The surface covered by this 73-residue helical minibinder ran from an aromatic patch on the target's strands and loops to a helix bearing exposed leucines flanked by basic side chains. The target was a gamma-glutamylcyclotransferase family protein from Hexapoda.

Target sequence: MYVFVYGTLKRGCPNHYVIENKDNGAAEYVSDGKTKDLFPLIVTTKYEVPFLLDKRGHGKNVSGEIYKIDDKMLQFLDKFEHNPDVYIREEAEIEIIPPTNGHPKTVTAWIFVFHSFRDDLLDEEYFENYICNNYDVLRSISGKVSPEERKQLLDTLRKEIGS

Starting binder: QTAPEVYRQVLSEADPLERAEVIFVVRLFLGAEFEMELAEGEVEEDEDEEFLRELAEVLRELLEEVRRRLRQR

Here is the predicted structure of the unmutated complex.
């Protein structure tokens, strides 16, 4: 089965390491992709969080990555995305980028969409592509964090919210 | 109240946008796997009690900070 990722799970993004961790299941990069339907991709809040809104027919054809996954990885991603409390997963047609001769140009893949939102989010700017390099100050924490690191990072977080 | 209980309460009190940002911040600073353990209540029993107590305080402070920032938009 396939999943399409458009946010922090992409290569070079802070959470990509969870897809690479074989303890979470099997995942194999297939190709870049683009949604065939329009979706609103917004990037908002202080931390530039990506939200793919559950409003097909609005926004842009969204760029991302296609992975072939097993059931174990799908169950992990459901937990990772807090399905159904925060994101829900839907099937979507994804165009394979770049196109190849003699092969299907689209695949049906799971996507995780933000379903419970106020309509004022639909007034935000729509993006085609989410770029993680806007996190330069916080990207040093990408990957698994040890107990000792967590203690130090908690102090950093407390100072940040206290400012 | 334990840190996982506080975390689940924080997430339940948050509206959907606040909840997503809280989760994102916890993952960014403490790691995605640790955040998932908190959400499931699976934090190790012998984890540092002082750390967990401090974490519970920070989680409530984080929700209030997220709310403040979103209201100023």
């Amino acid at each position: 089965m396939y999943v399409f990722v458009y946010g922090t799970l992409k290569r070079g993004c802070p959470n990509h390491y969870v897809i690479e961790n074989k303890d979470n299941g099997a995942a194999e990069y297939v190709s870049d992709g683009k949604t065939k339907d329009l979706f609103p991709l917004i990037v908002t809040t202080k931390y530039e969080v990506p939200f793919l809104l559950d409003k097909r027919g609005h926004g842009k054809n969204v760029s991302g990555e296609i992975y072939k996954i097993d059931d174990k990885m799908l169950q992990f991603l459901d937990k990772f995305e807090h399905n159904p409390d925060v994101y829900i997963r839907e099937e979507a047609e994804i165009e394979i980028i770049p196109p190849t001769n003699g092969h299907p140009k689209t695949v049906t893949a799971w996507i995780f969409v933000f379903h419970s939102f106020r309509d004022d989010l639909l007034d935000e700017e729509y993006f085609e592509n989410y770029i993680c390099n806007n996190y330069d100050v916080l990207r040093s924490i990408s990957g698994k964090v040890s107990p000792e690191e967590r203690k130090q990072l908690l102090d950093t977080l407390r100072k940040e919210i206290g400012s | 109240q334990t840190a996982p209980e506080v975390y689940r309460q924080v997430l339940s009190e948050a509206d959907p946008l606040e909840r997503a940002e809280v989760i994102f911040v916890v993952r960014l600073f403490l790691g995605a796997e640790f955040e998932m353990e908190l959400a499931e209540g699976e934090v190790e029993e012998d984890e540092d009690e002082e750390f967990l107590r401090e974490l519970a305080e920070v989680l409530r402070e984080l929700l209030e900070e997220v709310r403040r920032r979103l209201r100023q938009r």

Binder helix 2 lay across target Y47, V49, F51 and F114, helix 3 met target F80 and H82, and helix 4 followed the target helix from R150 to I161. All structures and binding outcomes here were computed, and none was measured. Each candidate was made from the baseline, the best design up to that point, and compared with it.

## Candidate 1: position 23

I23->S replaced an isoleucine resting against target H82. Computed binding was essentially unchanged, and the mutation was not kept. Serine only grazed H82, suggesting that this packing contributed little.

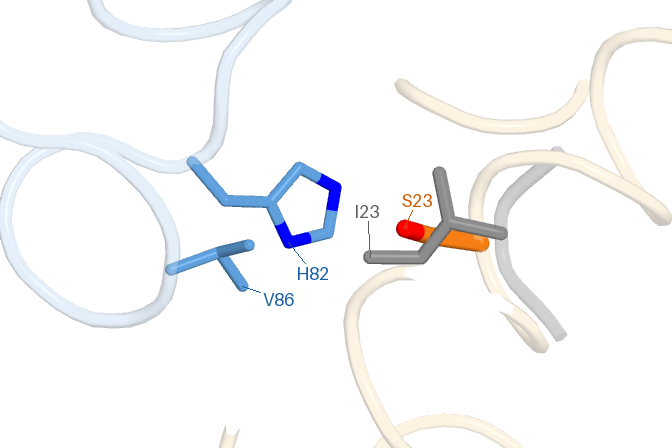
I23->S near target H82 and V86, with the old side chain gray, the new one orange and target residues blue. Only one of the repeated predictions is pictured each time, with dashes for its possible hydrogen bonds; the text follows the consensus of the predictions, so the two can differ.

## Candidate 2: positions 34 and 57

F34->P and E57->D altered a ring lying against target R150 and a salt bridge to target R158. Predicted affinity fell. Both interactions faded and the binder shifted. Proline may have distorted helix 3, and aspartate may have been too short to bridge.

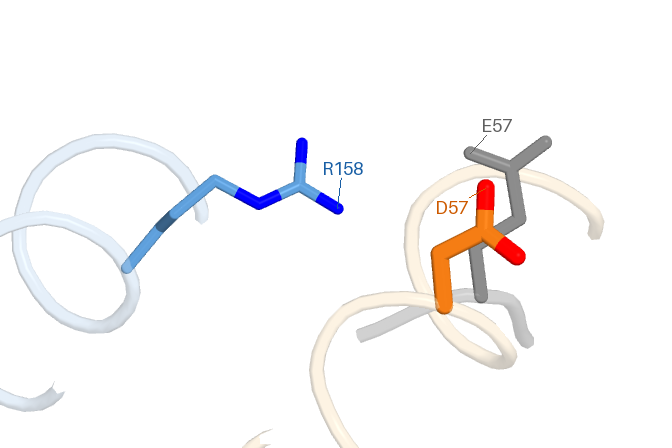
E57->D beside target R158.

## Candidate 3: positions 11, 51 and 70

L11->V and L70->E changed residues that skimmed target H82 and T45, while F51->W enlarged a ring contacting target R150, K151 and L154. Predicted affinity held level, so the baseline stayed. Tryptophan retained those contacts and hydrogen-bonded to the R150 backbone, without evident net benefit.

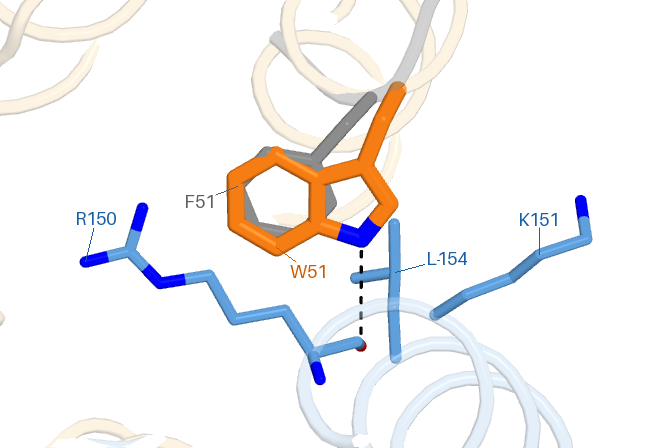
F51->W against target R150, K151 and L154.

## Candidate 4: positions 27, 29 and 36

R27->F, F29->M and M36->L came together. Binder R27 had hydrogen-bonded to the target F80 backbone, binder F29 had touched target T156 and L157, and binder M36 had met target F76, K79 and F80. This was a far poorer predicted binder. It could not be placed reliably on the target, leaving no new contacts to interpret, although phenylalanine could not have supplied arginine's hydrogen bond.

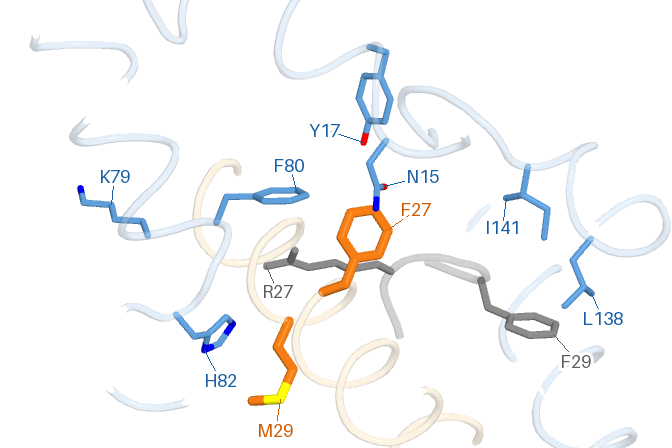
F29->M and R27->F, overlaid on the earlier pose, near target F80, H82 and L138.

## Candidate 5: positions 34 and 35

F34->Q removed the ring on target R150, and E35->L removed a hydrogen-bond partner of target H82. Computed binding went down. Glutamine hardly reached R150, while leucine settled against target F80 and H82. The new nonpolar contact apparently did not make up for what was lost.

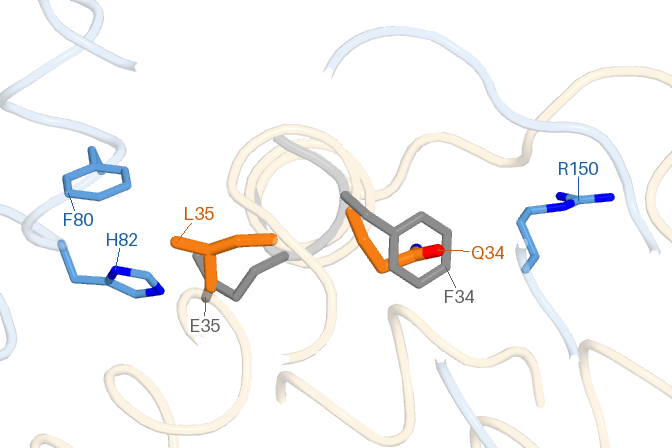
E35->L and F34->Q with target F80, H82 and R150.

## Candidate 6: positions 30 and 65

L30->Y changed a leucine touching target R150 and L154, and E65->D shortened a side chain on target I161. The pair was predicted to improve binding and entered the baseline. Tyrosine hydrogen-bonded to the backbone of target R150 and L154 and contacted L153, while aspartate stayed on I161. The added bonds may have helped, but neither mutation was tried alone.

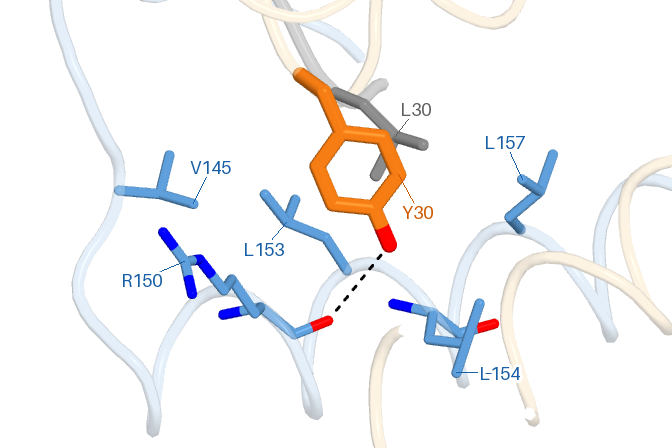
L30->Y among target R150, L153 and L154.

## Candidate 7: positions 44 and 51

E44->Y altered a loop residue with no lasting target contact, and F51->Y added a hydroxyl to the ring on target R150 and L154. Computed binding scarcely moved, and neither was retained. Binder Y44 reached R150 and binder Y51 preserved the ring's contacts, suggesting that position 51 tolerated different aromatics.

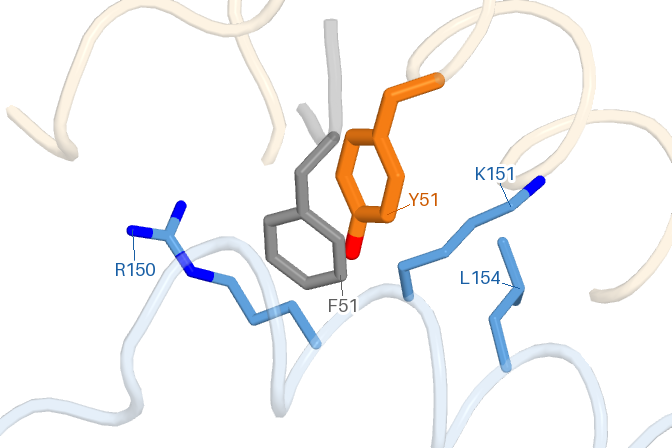
F51->Y beside target R150, K151 and L154.

## Candidate 8: position 31

G31->K put a side chain on a loop glycine that brushed target Y17. Predicted affinity remained similar, leaving the baseline in place. Lysine lay against target Y17, R139 and S142, but repulsion from R139 may have cancelled any gain.

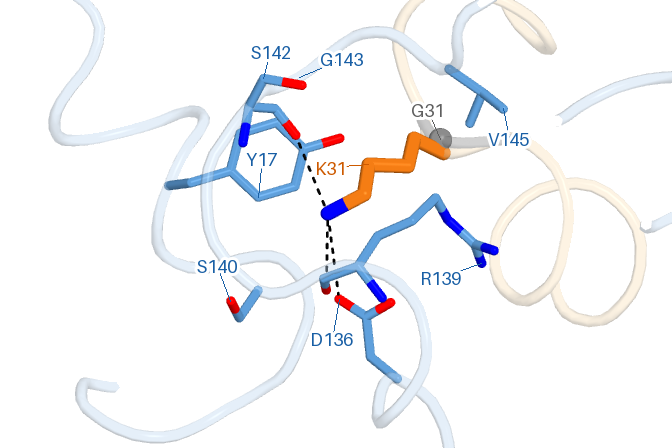
G31->K near target Y17, R139 and S142.

## Candidate 9: positions 27, 35 and 54

R27->W, E35->S and E54->K replaced the polar partners of the target's F80 backbone, H82 and R158, respectively. Together they were predicted to destabilize the complex. Tryptophan touched F80 without hydrogen bonding, serine lost hold of H82, and lysine stayed on target L154 without the salt bridge. Any of these losses could have mattered.

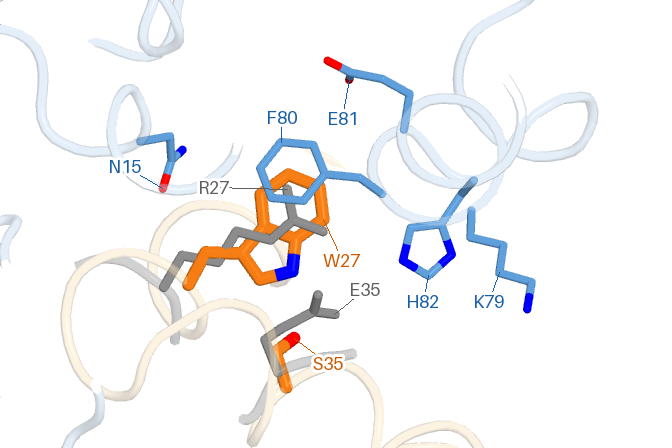
R27->W and E35->S around target F80 and H82.

## Candidate 10: position 17

L17->E introduced a charge where leucine had contacted target F51 and F114. Predicted affinity rose, and the mutation was carried forward. Glutamate rested against target F114 and L121 and engaged target R118 through both a salt bridge and a hydrogen bond to its backbone. These probably outweighed repulsion from nearby target D120.

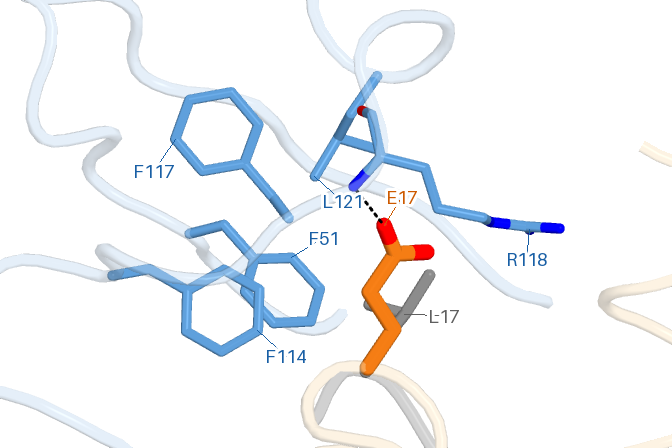
L17->E with target F114, R118 and L121.

## Candidate 11: positions 24, 39 and 55

F24->Y modified a ring nestled among target T8, Y47, V49 and P50. It came with A39->V, at the fringe of target H82, and L55->A, which trimmed a leucine on target L154. Computed binding went down sharply. Tyrosine kept the ring's contacts and hydrogen-bonded to target Y130, valine remained peripheral, and alanine nearly lost L154. The contacts alone did not explain so large a drop, though burying a hydroxyl can be costly.

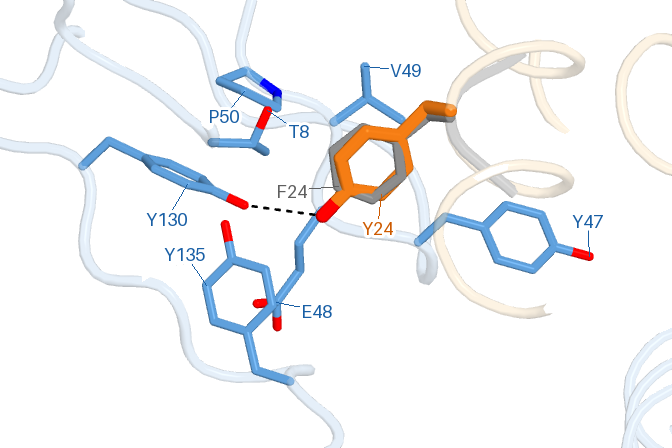
F24->Y among target T8, Y47, V49, P50 and Y130.

## Candidate 12: positions 11, 23 and 24

L11->N and I23->R changed residues that grazed and pressed against target H82, respectively, while F24->L removed the ring beside target Y47, V49 and P50. The combination was predicted to impair binding severely. No dependable binding arrangement emerged. Leucine may have underfilled the ring's site, or arginine may have crowded H82.

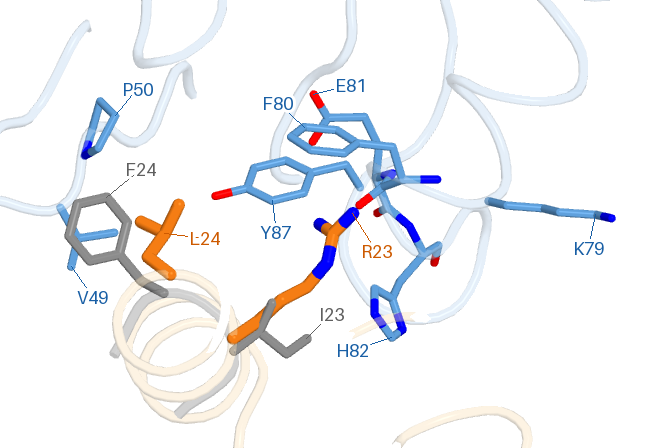
F24->L and I23->R, overlaid on the earlier pose, near target V49, P50 and H82.

## Candidate 13: position 29

F29->Y added a hydroxyl to a ring contacting target L138, L153, T156 and L157. The candidate was a comparable predicted binder and was not adopted. Tyrosine kept all but L138 and gained no hydrogen bond, so the shared ring probably did the work.

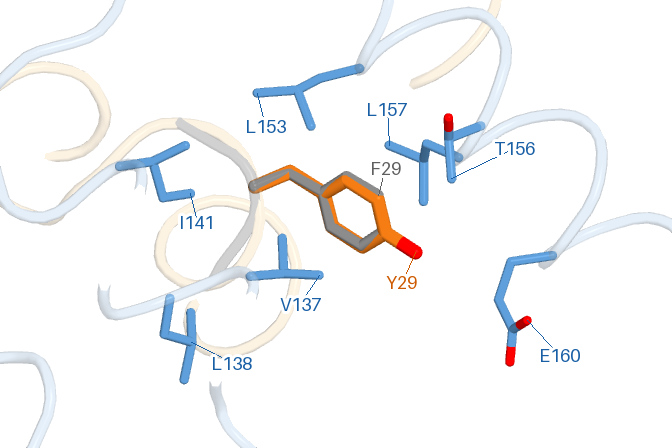
F29->Y near target L138, L153, T156 and L157.

## Candidate 14: position 55

L55->A, now alone, shortened the leucine lying on target L154. Predicted affinity fell. Alanine made only marginal contact, consistent with a loss of hydrophobic packing. The drop was smaller than in candidate 11, implying that F24->Y, A39->V or both had added to the cost there.

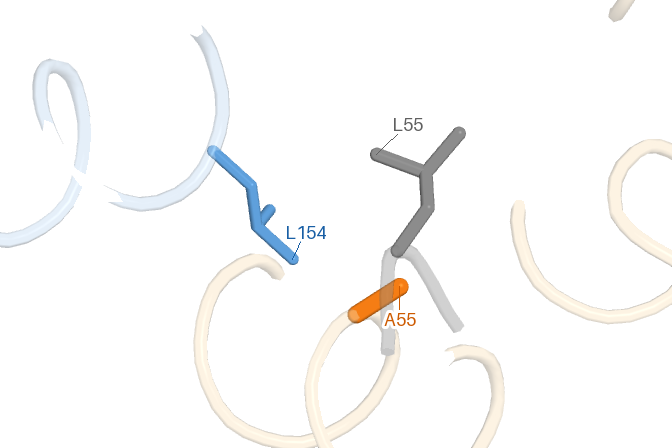
L55->A opposite target L154.

## Candidate 15: position 73

R73->H replaced the binder's terminal arginine, which formed a salt bridge with target D120, touched L121 and sat near the like-charged R118. Computed binding went down. Histidine hydrogen-bonded to target E124 instead, and binder E17 and L70 lost their hydrogen bonds with target R118. Arginine may therefore have steadied this polar network.

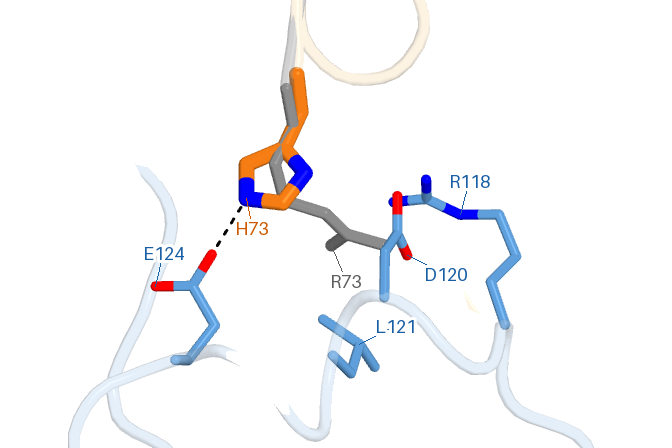
R73->H with target R118, D120, L121 and E124.

## Candidate 16: positions 27, 30 and 70

R27->K exchanged the basic residue on target F80, Y30->L removed the tyrosine bonded to the backbone of target R150 and L154, and L70->S changed a residue whose backbone bonded to target R118. The set was predicted to stabilize the complex and became the baseline. Lysine preserved the F80 hydrogen bond, leucine contacted target L153 and L154, and serine added a side-chain hydrogen bond to R118. That bond was a plausible contributor, though no mutation was isolated. Tyrosine at binder position 30 was evidently dispensable here.

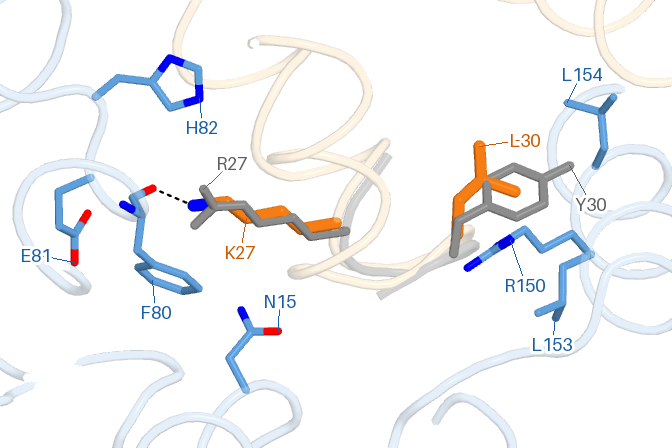
Y30->L and R27->K near target F80, L153 and L154.

## Candidate 17: positions 36 and 70

M36->W enlarged the residue against target F76, K79 and F80, and S70->Y replaced the serine bonded to target R118. The result was a poorer predicted binder. Tryptophan met target K79 and H82, leaving F76 and F80, while tyrosine turned to target T44 and T45. Binder E17 also lost its salt bridge to R118. Either ring may have been too bulky to preserve the earlier contacts.

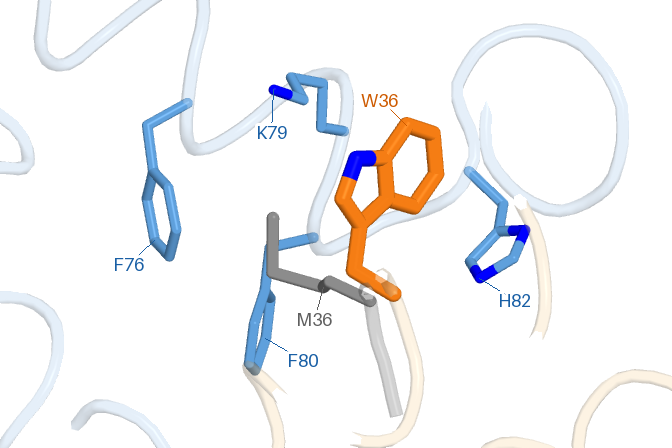
M36->W among target F76, K79, F80 and H82.

## Candidate 18: position 27

K27->I replaced the lysine that lay against target F80 and hydrogen-bonded to its backbone. Predicted affinity fell steeply. The binder adopted a different pose, with isoleucine only skimming target H82 and L157. Along with the phenylalanine and tryptophan variants, this suggested a need for a long, flexible hydrogen-bond donor.

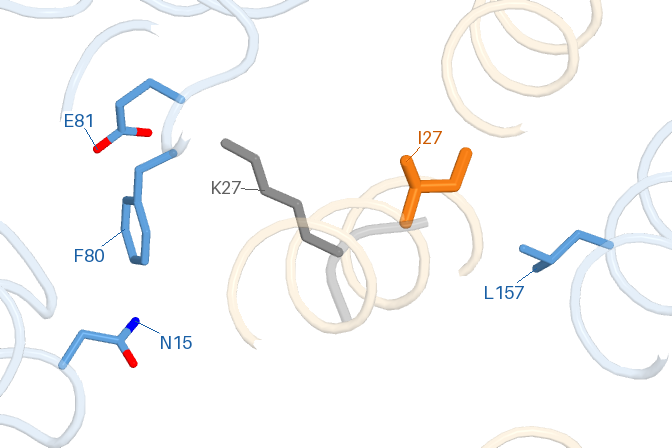
K27->I with target N15, F80, E81 and L157.

## The resulting design

Candidate 16 was the best overall and a far better predicted binder than the start, with a confidently modelled interface. It carried L17->E, R27->K, E65->D and L70->S.

Final binder: QTAPEVYRQVLSEADPEERAEVIFVVKLFLGAEFEMELAEGEVEEDEDEEFLRELAEVLRELLEDVRRRSRQR

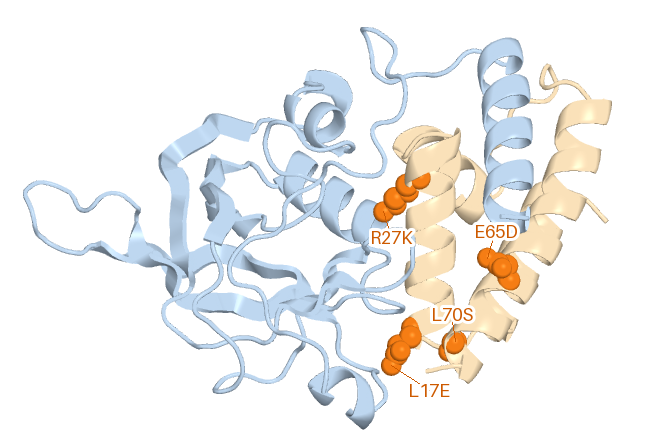
The whole final complex, with the target pale blue, the binder pale orange and side chains that differ from the start as orange spheres.

The predictions favored a nonpolar center built on binder F24 against target Y47, V49 and P50, an aromatic at binder 29 beside target L157, and flexible binder M36 on target F76 and F80. An aromatic at binder 51 and leucine at 55 covered target L154, while binder F34 lay on target R150.

Around that center, they favored matched polar partners: lysine or arginine at binder 27 for the target F80 backbone, binder E17 and possibly S70 for target R118, binder R73 for target D120, binder E35 for target H82, and helix 4 glutamates for target R158. Single mutations supported the preferences at binder 17, 27, 55 and 73, whereas most others rested on combined changes.

The predictions argued against hydrophobic residues at binder 27, trimming L55 or replacing R73. Less certainly, they disfavored altering binder F24 or F34, removing the acids facing the target, and placing bulky rings at binder 36 and 70.